Client: The target is a diacylglycerol kinase family enzyme from Brevibacterium, possibly just one domain of it: MSVDVIVNPVHPKGLHACERVQALCAHRGLPVRVRPTSIARPHGVPDPEAALTVVIGGDGTLREVAGALVGAPGWRGALLPVPTGTADLFALNVGIRRTADGLRLLDDVLRDADAAPCVIRCDLGWASLERAGGGASAEQPFLVTAGIGHSGGALLRTPGWAKDAGGAAGYGIGALTRLAARPLPVTVSAGEGTDRTDRDLGVWAVEFGNISRIPYGITVFPHGGPQTGALAGLTVAPGPRTVPSWGRIFHAGFFGGHERVDDLGLLSVTSASVRSVRPLPVHLDGEAAGLVTTLRVRIAPGAIPVVVPDQSLHDLS

The starting minibinder is: MSKAYMDEVVERVKEFSKDPKKFKEFSLVIWLFIFDNPELKKRVYKHLSDEQIKLLEEIDKEFEQ

Backbone model:
Amino acid sequence: MSVDVIVNPVHPKGLHACERVQALCAHRGLPVRVRPTSIARPHGVPDPEAALTVVIGGDGTLREVAGALVGAPGWRGALLPVPTGTADLFALNVGIRRTADGLRLLDDVLRDADAAPCVIRCDLGWASLERAGGGASAEQPFLVTAGIGHSGGALLRTPGWAKDAGGAAGYGIGALTRLAARPLPVTVSAGEGTDRTDRDLGVWAVEFGNISRIPYGITVFPHGGPQTGALAGLTVAPGPRTVPSWGRIFHAGFFGGHERVDDLGLLSVTSASVRSVRPLPVHLDGEAAGLVTTLRVRIAPGAIPVVVPDQSLHDLS
Amino acid sequence: MSKAYMDEVVERVKEFSKDPKKFKEFSLVIWLFIFDNPELKKRVYKHLSDEQIKLLEEIDKEFEQ
């Protein structure tokens, strides 16, 4: 078994995790190759012949590595996330919350070399962007979400977004002004074949997720996840009474019941588009991607083999 | 509003109150859960420090203007 390790060489927590990976492999006499990331090569040039690619980092590094390997002919290995980023949403949604969980998973895989590891096939999102006066972009991958409208990825970073908008307390009239922003007229096209429909909506944002949850036990996409074969769509359209509307929206995130909140629309799609007459801001995985008149998304089902904790080995009750 | 809902809110806010930075970051959301329910507010306040209560009261004042 050959092991690649992708790591940002200037990140101290990443380097410490990398040393742990190397020690685990050396203990078992396994060859390991460390592949540093850089600005020019954010994926670290992963080898598609490696049986296991350990990805030390956050969602951005994981997306870059996944994008490179999915495009490589003959890739038969699997990814193993070791989360060391500030937001590790994909790892969270496959049962790997902390750095230590990723390292323990690796140790378990290496200890039982004759047993096949638990590998799930995760979906990968693809987005193309159409800007005013331009054609559609080439497709680019997204691992966790793509969204258009006022959110700018805020649903993924609720504490940080509110902090940036607020005053001394981190909240206030500024934060509510953002939440009360005027509805954006869009056309959402969703569905398959003869079931494909267009809907004209006024929204705060439209979000498409390949995940279900973010930290703090908050559910953004109640039927989302990286193995569903679909993107979970969420239209967010607060009513005219801003405070009660957002109270219901946030309550759903913390306690469930999204289907009962009139301000939220739930979708399940293999492909969709969101069109706007006026250019609107778009984000991919919480990173701003400029202003577009059309966001197009699709899911590539089962594109990414990912090593995950084997719950059956730990469920002996 | 059900008893089960109020119990869940109290338990979640107790969890946040144990981390002052986390509490501050979620203070608007916590306020949104309790602002129109005096019984729930009273229950939640029992688990908060004076500083945390002051933060929620400042948010409350911004909406009473």

Consultant: Every structure and outcome here reflects how a computational model sees the interface, and none is a laboratory measurement.

Client: Glu8, in the binder's first helix, rests against the target's Phe255. Briefly, how does Glu8Asn change predicted binding?

Consultant: It leaves predicted binding about as is, so the parent, our best design so far, stays. Asn8 still meets Phe255, while the binder's Leu28 loses the target's Tyr171. The contact at position 8 apparently needs no negative charge.

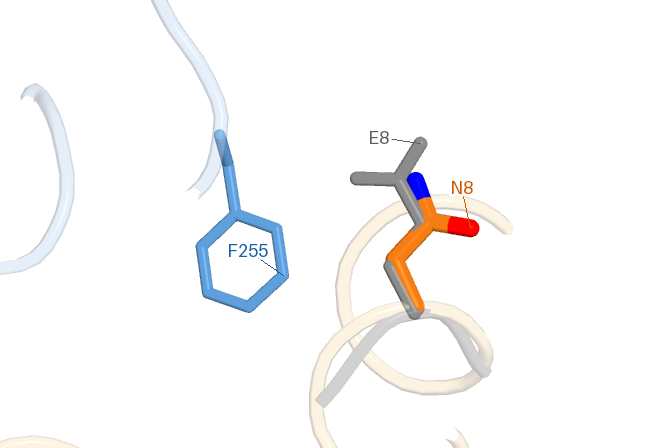
Glu8Asn beside the target's Phe255, with the old side chain gray, the new one orange and target residues blue. Throughout, dashed lines are the polar contacts of just the one model drawn; the discussion ignores those that don't recur across predictions.

Client: Leu32, in the binder's second helix, sits against the target's Val243, Trp246 and Phe250. Gain, loss or no change from Leu32Val?

Consultant: A predicted loss, and the parent stays. The model no longer places the binder reliably. Valine is shorter and branches near the backbone, so it probably fits this hydrophobic patch poorly.

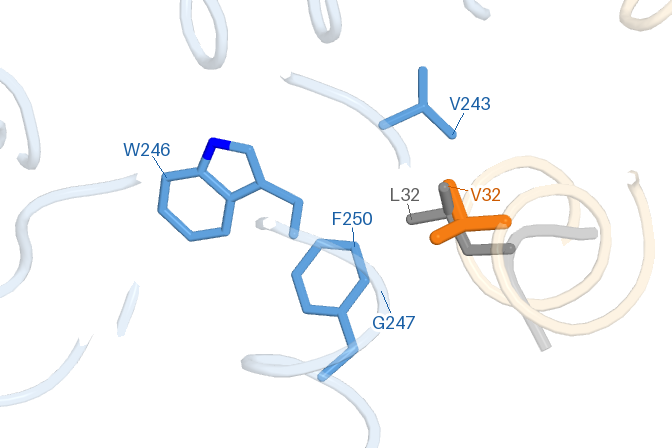
Leu32Val with the target's Val243, Trp246, Gly247 and Phe250.

Client: Now pair Leu32Phe, at that same patch, with Phe16Tyr, where the binder's first helix touches the target's Tyr216 and Phe254. Do they make the binder stickier?

Consultant: No, it is predicted to be less sticky, and both are dropped. Its position on the target becomes uncertain. A ring at 32 may be too bulky, or the hydroxyl at 16 may be awkward to bury, but I can't separate the two.

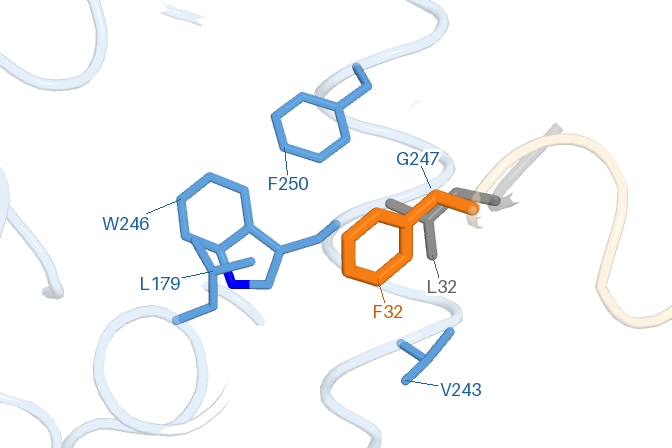
Leu32Phe with the target's Leu179, Val243, Trp246, Gly247 and Phe250.

Client: The binder's Arg12 hydrogen-bonds to the target backbone at Tyr216 and Phe254 and lies against Phe254 and Phe255. Leu55, in its fourth helix, touches the target's Ala169. Is binding better after Arg12Lys with Leu55Val, or not?

Consultant: Better, yes, by prediction, and this design becomes the parent. Lys12 keeps both phenylalanines without the hydrogen bonds, and Val55 only grazes the target's Tyr171. The binder's Leu28 moves from Tyr171 to Leu176, while its Val29 loses Phe254 and its Phe33 loses Phe255. These contacts don't explain the gain, and neither swap can take sole credit.

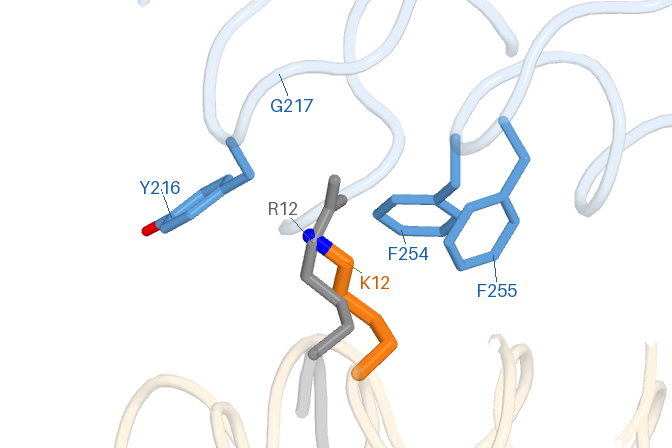
Arg12Lys with the target's Tyr216, Gly217, Phe254 and Phe255.

Client: Glu62, in the binder's fourth helix, leans on the target's Ile173. What does Glu62Phe do to binding?

Consultant: It erodes predicted binding, so Glu62 stays. Yet the ring touches both Ile173 and Leu176, and the binder's Phe35 picks up the target's Pro244. Added hydrophobic contact doesn't guarantee a gain; this site may simply prefer a flexible, polar side chain.

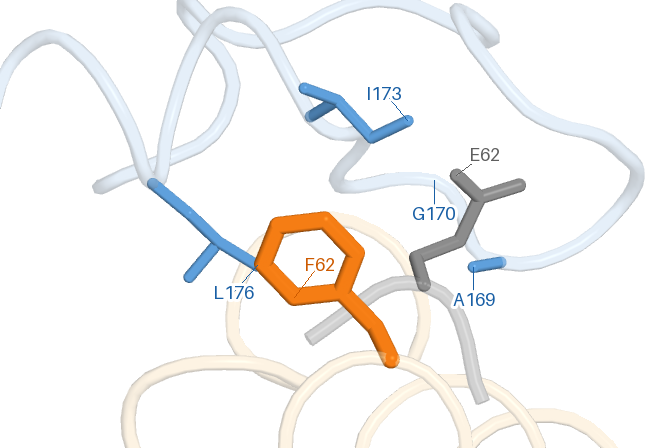
Glu62Phe with the target's Ala169, Gly170, Ile173 and Leu176.

Client: The binder's Lys12 lies on the target's Phe254 and Phe255, and Ser27 in the second helix just brushes the target's Tyr171. Gain, loss or no change from Lys12Arg with Ser27Ala?

Consultant: A computed loss, and neither is kept. Arg12 regains its hydrogen bond to the Tyr216 backbone, and Ala27 has no lasting contact. The binder's Val29 and Phe33 recover Phe254 and Phe255 respectively, but its Leu32 loses Trp246. That could matter, and the result is consistent with lysine suiting position 12, though Ala27 confounds the comparison.

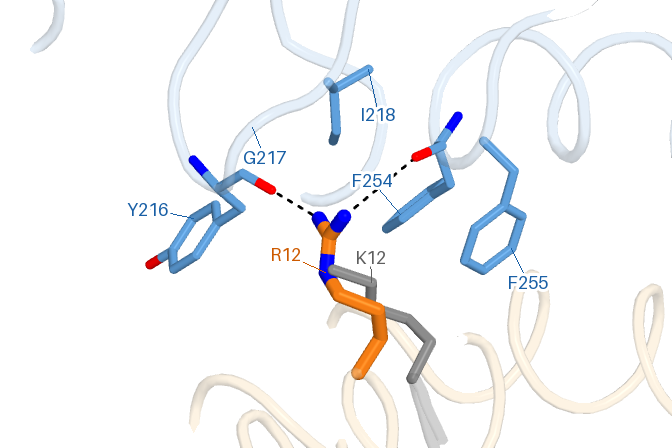
Lys12Arg with the target's Tyr216, Gly217, Ile218, Phe254 and Phe255.

Client: In the present parent, Glu8 hydrogen-bonds to the target's His251 and touches Phe255. Does Glu8Asn make this binder stickier?

Consultant: Yes, stickier in the prediction, and it becomes the parent. Asn8 keeps both interactions and also nestles against His251, while the binder's Tyr5 gains a hydrogen bond to the target's Gly247 backbone. The shorter amide may let the first helix sit more snugly. This swap was neutral earlier, so its value seems to depend on the surrounding design.

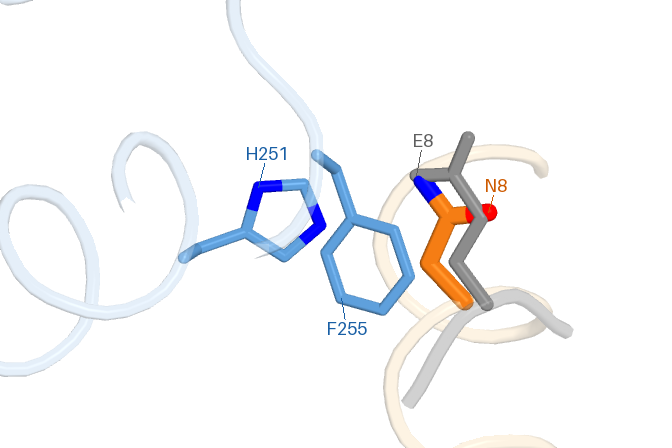
Glu8Asn with the target's His251 and Phe255.

Client: Take Lys12Ala, where the lysine covers the target's Phe254 and Phe255, with Phe63Lys, where the binder's fourth helix meets the target's Leu176 and Val243. Is binding better, or not?

Consultant: Not. It's predicted to be far worse, and both are discarded. No trustworthy binding arrangement emerges. Alanine lacks lysine's long carbon chain, and Lys63 brings charge to a hydrophobic surface; either or both could be responsible.

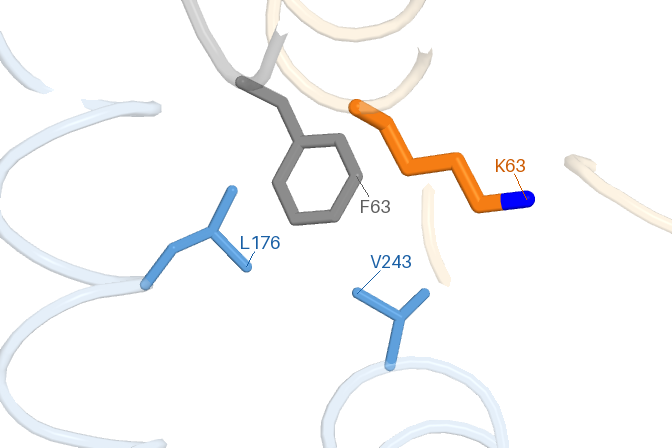
Phe63Lys with the target's Leu176 and Val243.

Client: Lys22, in the binder's second helix, rests on the target's Tyr216. How does Lys22Ile change binding?

Consultant: Modelled binding stays about as it is, and so does the parent. Ile22 still touches Tyr216, suggesting that a nonpolar surface is enough there. Elsewhere the binder loses its hydrogen bonds from Tyr5 to Gly247 and from Glu25 to Tyr216, plus Glu62's contact with Ile173, at no evident net cost.

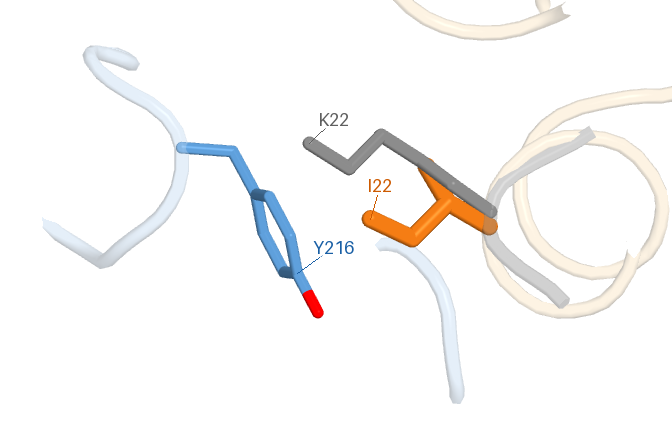
Lys22Ile beside the target's Tyr216.

Client: The binder's Phe63 still lies against the target's Leu176 and Val243. Gain, loss or no change from Phe63Val alone?

Consultant: No real change is predicted, and the parent keeps Phe63. Valine only skims the target's Ile173 and Leu176, so the large ring seems dispensable.

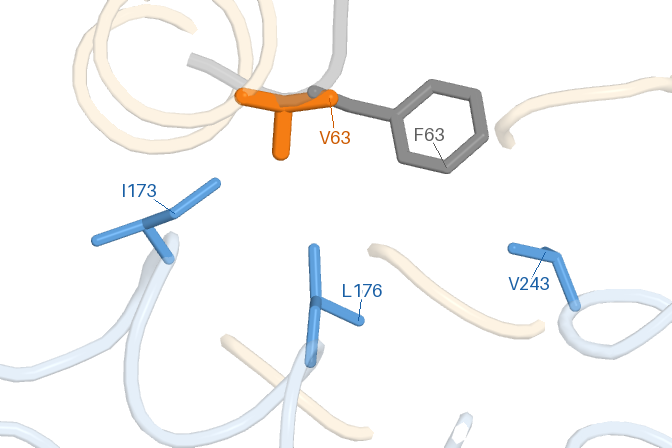
Phe63Val with the target's Ile173, Leu176 and Val243.

Client: Phe26, in the binder's second helix, sits among the target's Pro159, Tyr216, Ile218 and Phe254. Does Phe26His make it stickier?

Consultant: No, far less sticky by prediction, so Phe26 stays. The model can't settle on where the binder sits. Histidine is also a flat ring, but smaller and polar, and burying its nitrogens in this largely hydrophobic pocket is probably costly.

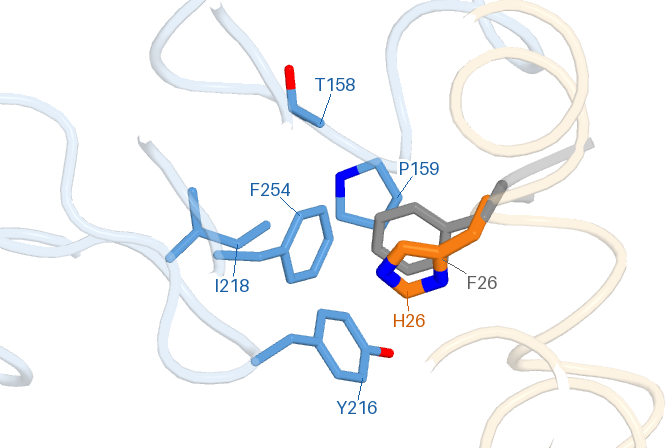
Phe26His with the target's Thr158, Pro159, Tyr216, Ile218 and Phe254.

Client: In the binder's second helix, Lys22 touches the target's Tyr216, and Trp31 touches its Leu176 and Val243. Is binding better after Lys22Tyr with Trp31Leu, or not?

Consultant: Not better; it's essentially unchanged in the prediction, and the parent stands. Tyr22 keeps Tyr216, Leu31 makes no consistent contact, and the binder's Phe35 gains the target's Pro244. Position 22 again looks tolerant, and tryptophan may add little at 31, although the swaps could offset each other.

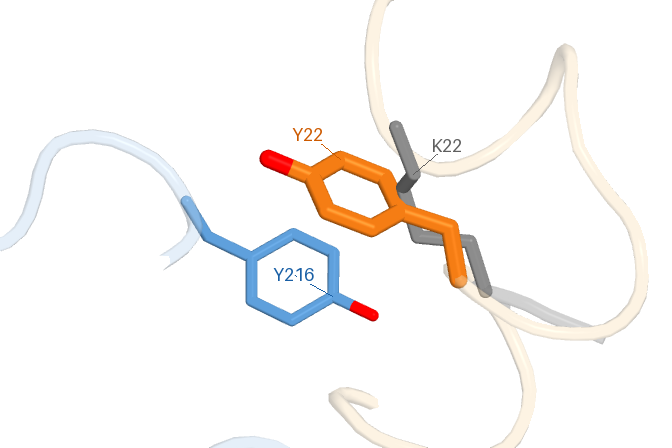
Lys22Tyr beside the target's Tyr216.

Client: Tyr5, in the binder's first helix, hydrogen-bonds to the target's Gly247 backbone and leans on His251, while Glu62 touches the target's Ile173. What do Tyr5Leu and Glu62Tyr do together?

Consultant: They sharply erode predicted binding, and neither is carried forward. Leu5 and Tyr62 still reach His251 and Ile173 respectively, but the Gly247 bond is gone and the binder shifts. Its Asn8 loses His251 and its Glu25 loses Pro159, while its Val9 gains Phe255 and its Lys12 and Phe16 engage Tyr216. Losing tyrosine at 5 may loosen the first helix, but a ring at 62 was already unfavorable, so either swap could contribute.

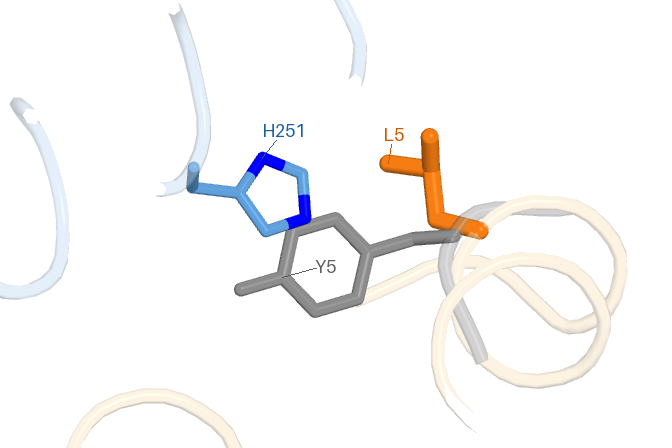
Tyr5Leu beside the target's His251, with the old binder laid onto the new pose.

Client: The binder's Phe16 now touches only the target's Phe254. Gain, loss or no change from Phe16Met?

Consultant: A predicted loss, so Phe16 remains. Methionine reaches Phe254 too, so the contacts alone don't explain it. A rigid phenyl ring may fit that aromatic partner better than a flexible chain does.

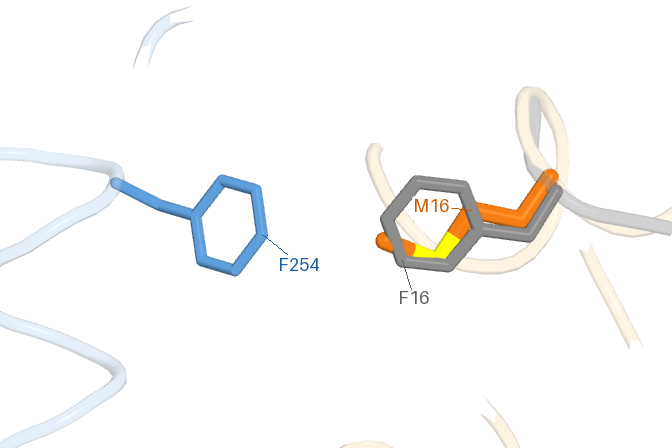
Phe16Met beside the target's Phe254.

Client: Back to the binder's Glu62, against the target's Ile173. Does Glu62Gln make it stickier?

Consultant: No, about equally sticky as modelled, and Glu62 is retained. Gln62 trades the Ile173 contact for hydrogen bonds to the target backbone at Ala169 and Gly172. That fits a site suited to flexible, polar residues, charged or not.

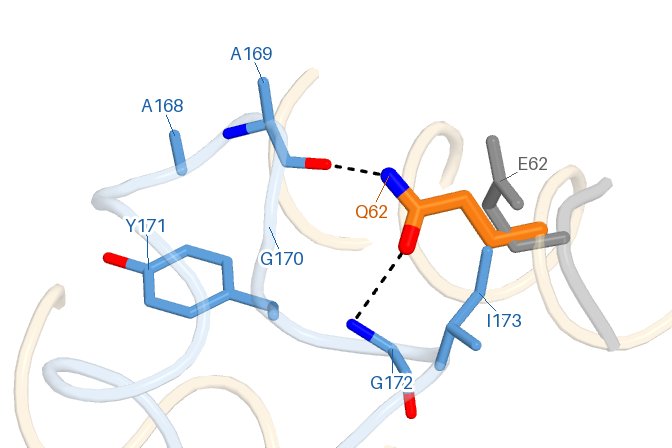
Glu62Gln with the target's Ala168, Ala169, Gly170, Tyr171, Gly172 and Ile173.

Client: The binder's Trp31 lies against the target's Leu176 and Val243. Is binding better after Trp31Tyr, or not?

Consultant: Better, yes, and by a large predicted margin, making this the parent. Tyr31 keeps Val243 and gives up Leu176. In the binder's following loop, Phe35 leaves Val243 and Asp36 gains the target's Pro244. A smaller ring may hold Val243, which leucine did not, while letting that loop settle, though such modest changes don't fully explain the size of the gain.

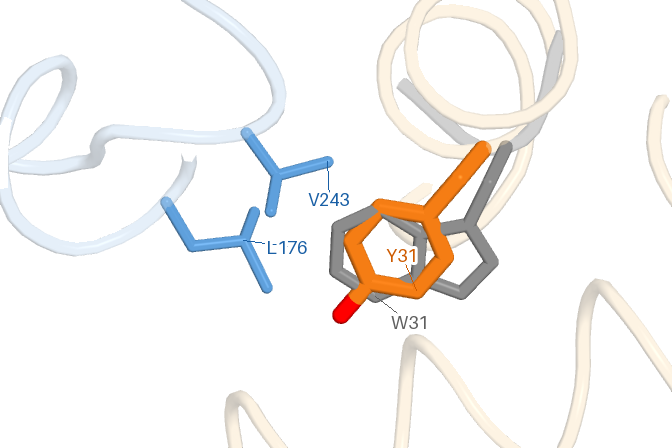
Trp31Tyr with the target's Leu176 and Val243.

Client: In this parent, Asp36 forms a salt bridge with the target's Arg241 and touches Pro244, while Phe63 touches the target's Leu176. How do Asp36Phe and Phe63Glu change binding?

Consultant: They erode predicted binding, and the parent stays. Phe36 lies against Arg241, Val243 and Pro244 but cannot form the salt bridge, and Glu63 puts a charge beside Leu176. The binder's Leu32 gains the target's Leu179, while its Leu28 loses Trp161. The lost charge pair and the poorly matched glutamate are both plausible causes.

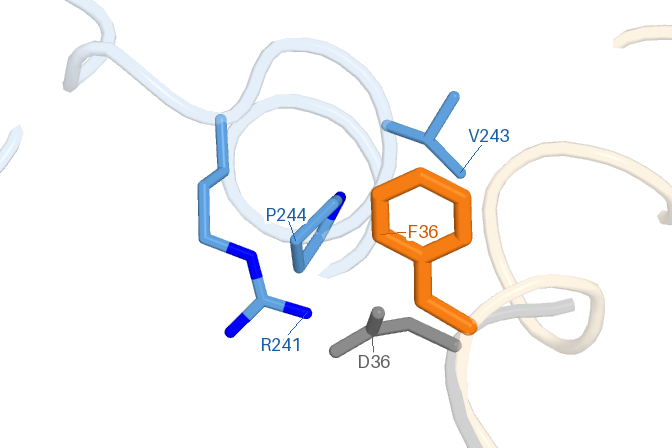
Asp36Phe with the target's Arg241, Val243 and Pro244.

Client: Which design is best overall?

Consultant: The one carrying Glu8Asn, Arg12Lys, Trp31Tyr and Leu55Val. It is predicted to bind far better than the start, with a confidently modelled interface: MSKAYMDNVVEKVKEFSKDPKKFKEFSLVIYLFIFDNPELKKRVYKHLSDEQIKVLEEIDKEFEQ

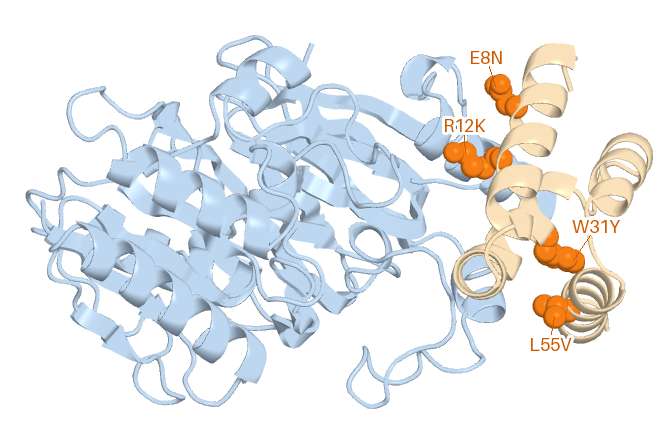
The whole final complex, with the target pale blue, the binder pale orange and side chains that differ from the start as orange spheres.

Client: So what does this target want from a binder?

Consultant: The predictions favor a closely fitted hydrophobic core on the binder's second helix. Phe26 fills the pocket formed by the target's Pro159, Tyr216, Ile218 and Phe254, and Leu32 fits against its Val243, Trp246 and Phe250. Tyrosine is preferred over tryptophan at 31, beside Val243. The binder's Leu28, Val29 and Phe33 extend this surface, though none was varied.

On the first helix, they favor Phe16 against the target's Phe254 and a short amide, Asn8, at His251. Tyr5 near Gly247, Lys12 across Phe254 and Phe255, and the loop's Asp36 opposite Arg241 also look worth keeping, but those changed only in paired swaps, as did Val55.

Binder position 22 tolerates varied side chains, 62 takes glutamate or glutamine, and 63 takes phenylalanine or valine. The predictions argue against a polar ring at 26, shortening Leu32, methionine at 16 and aromatic rings at 62, and more tentatively against enlarging Leu32 or putting a charge at 63.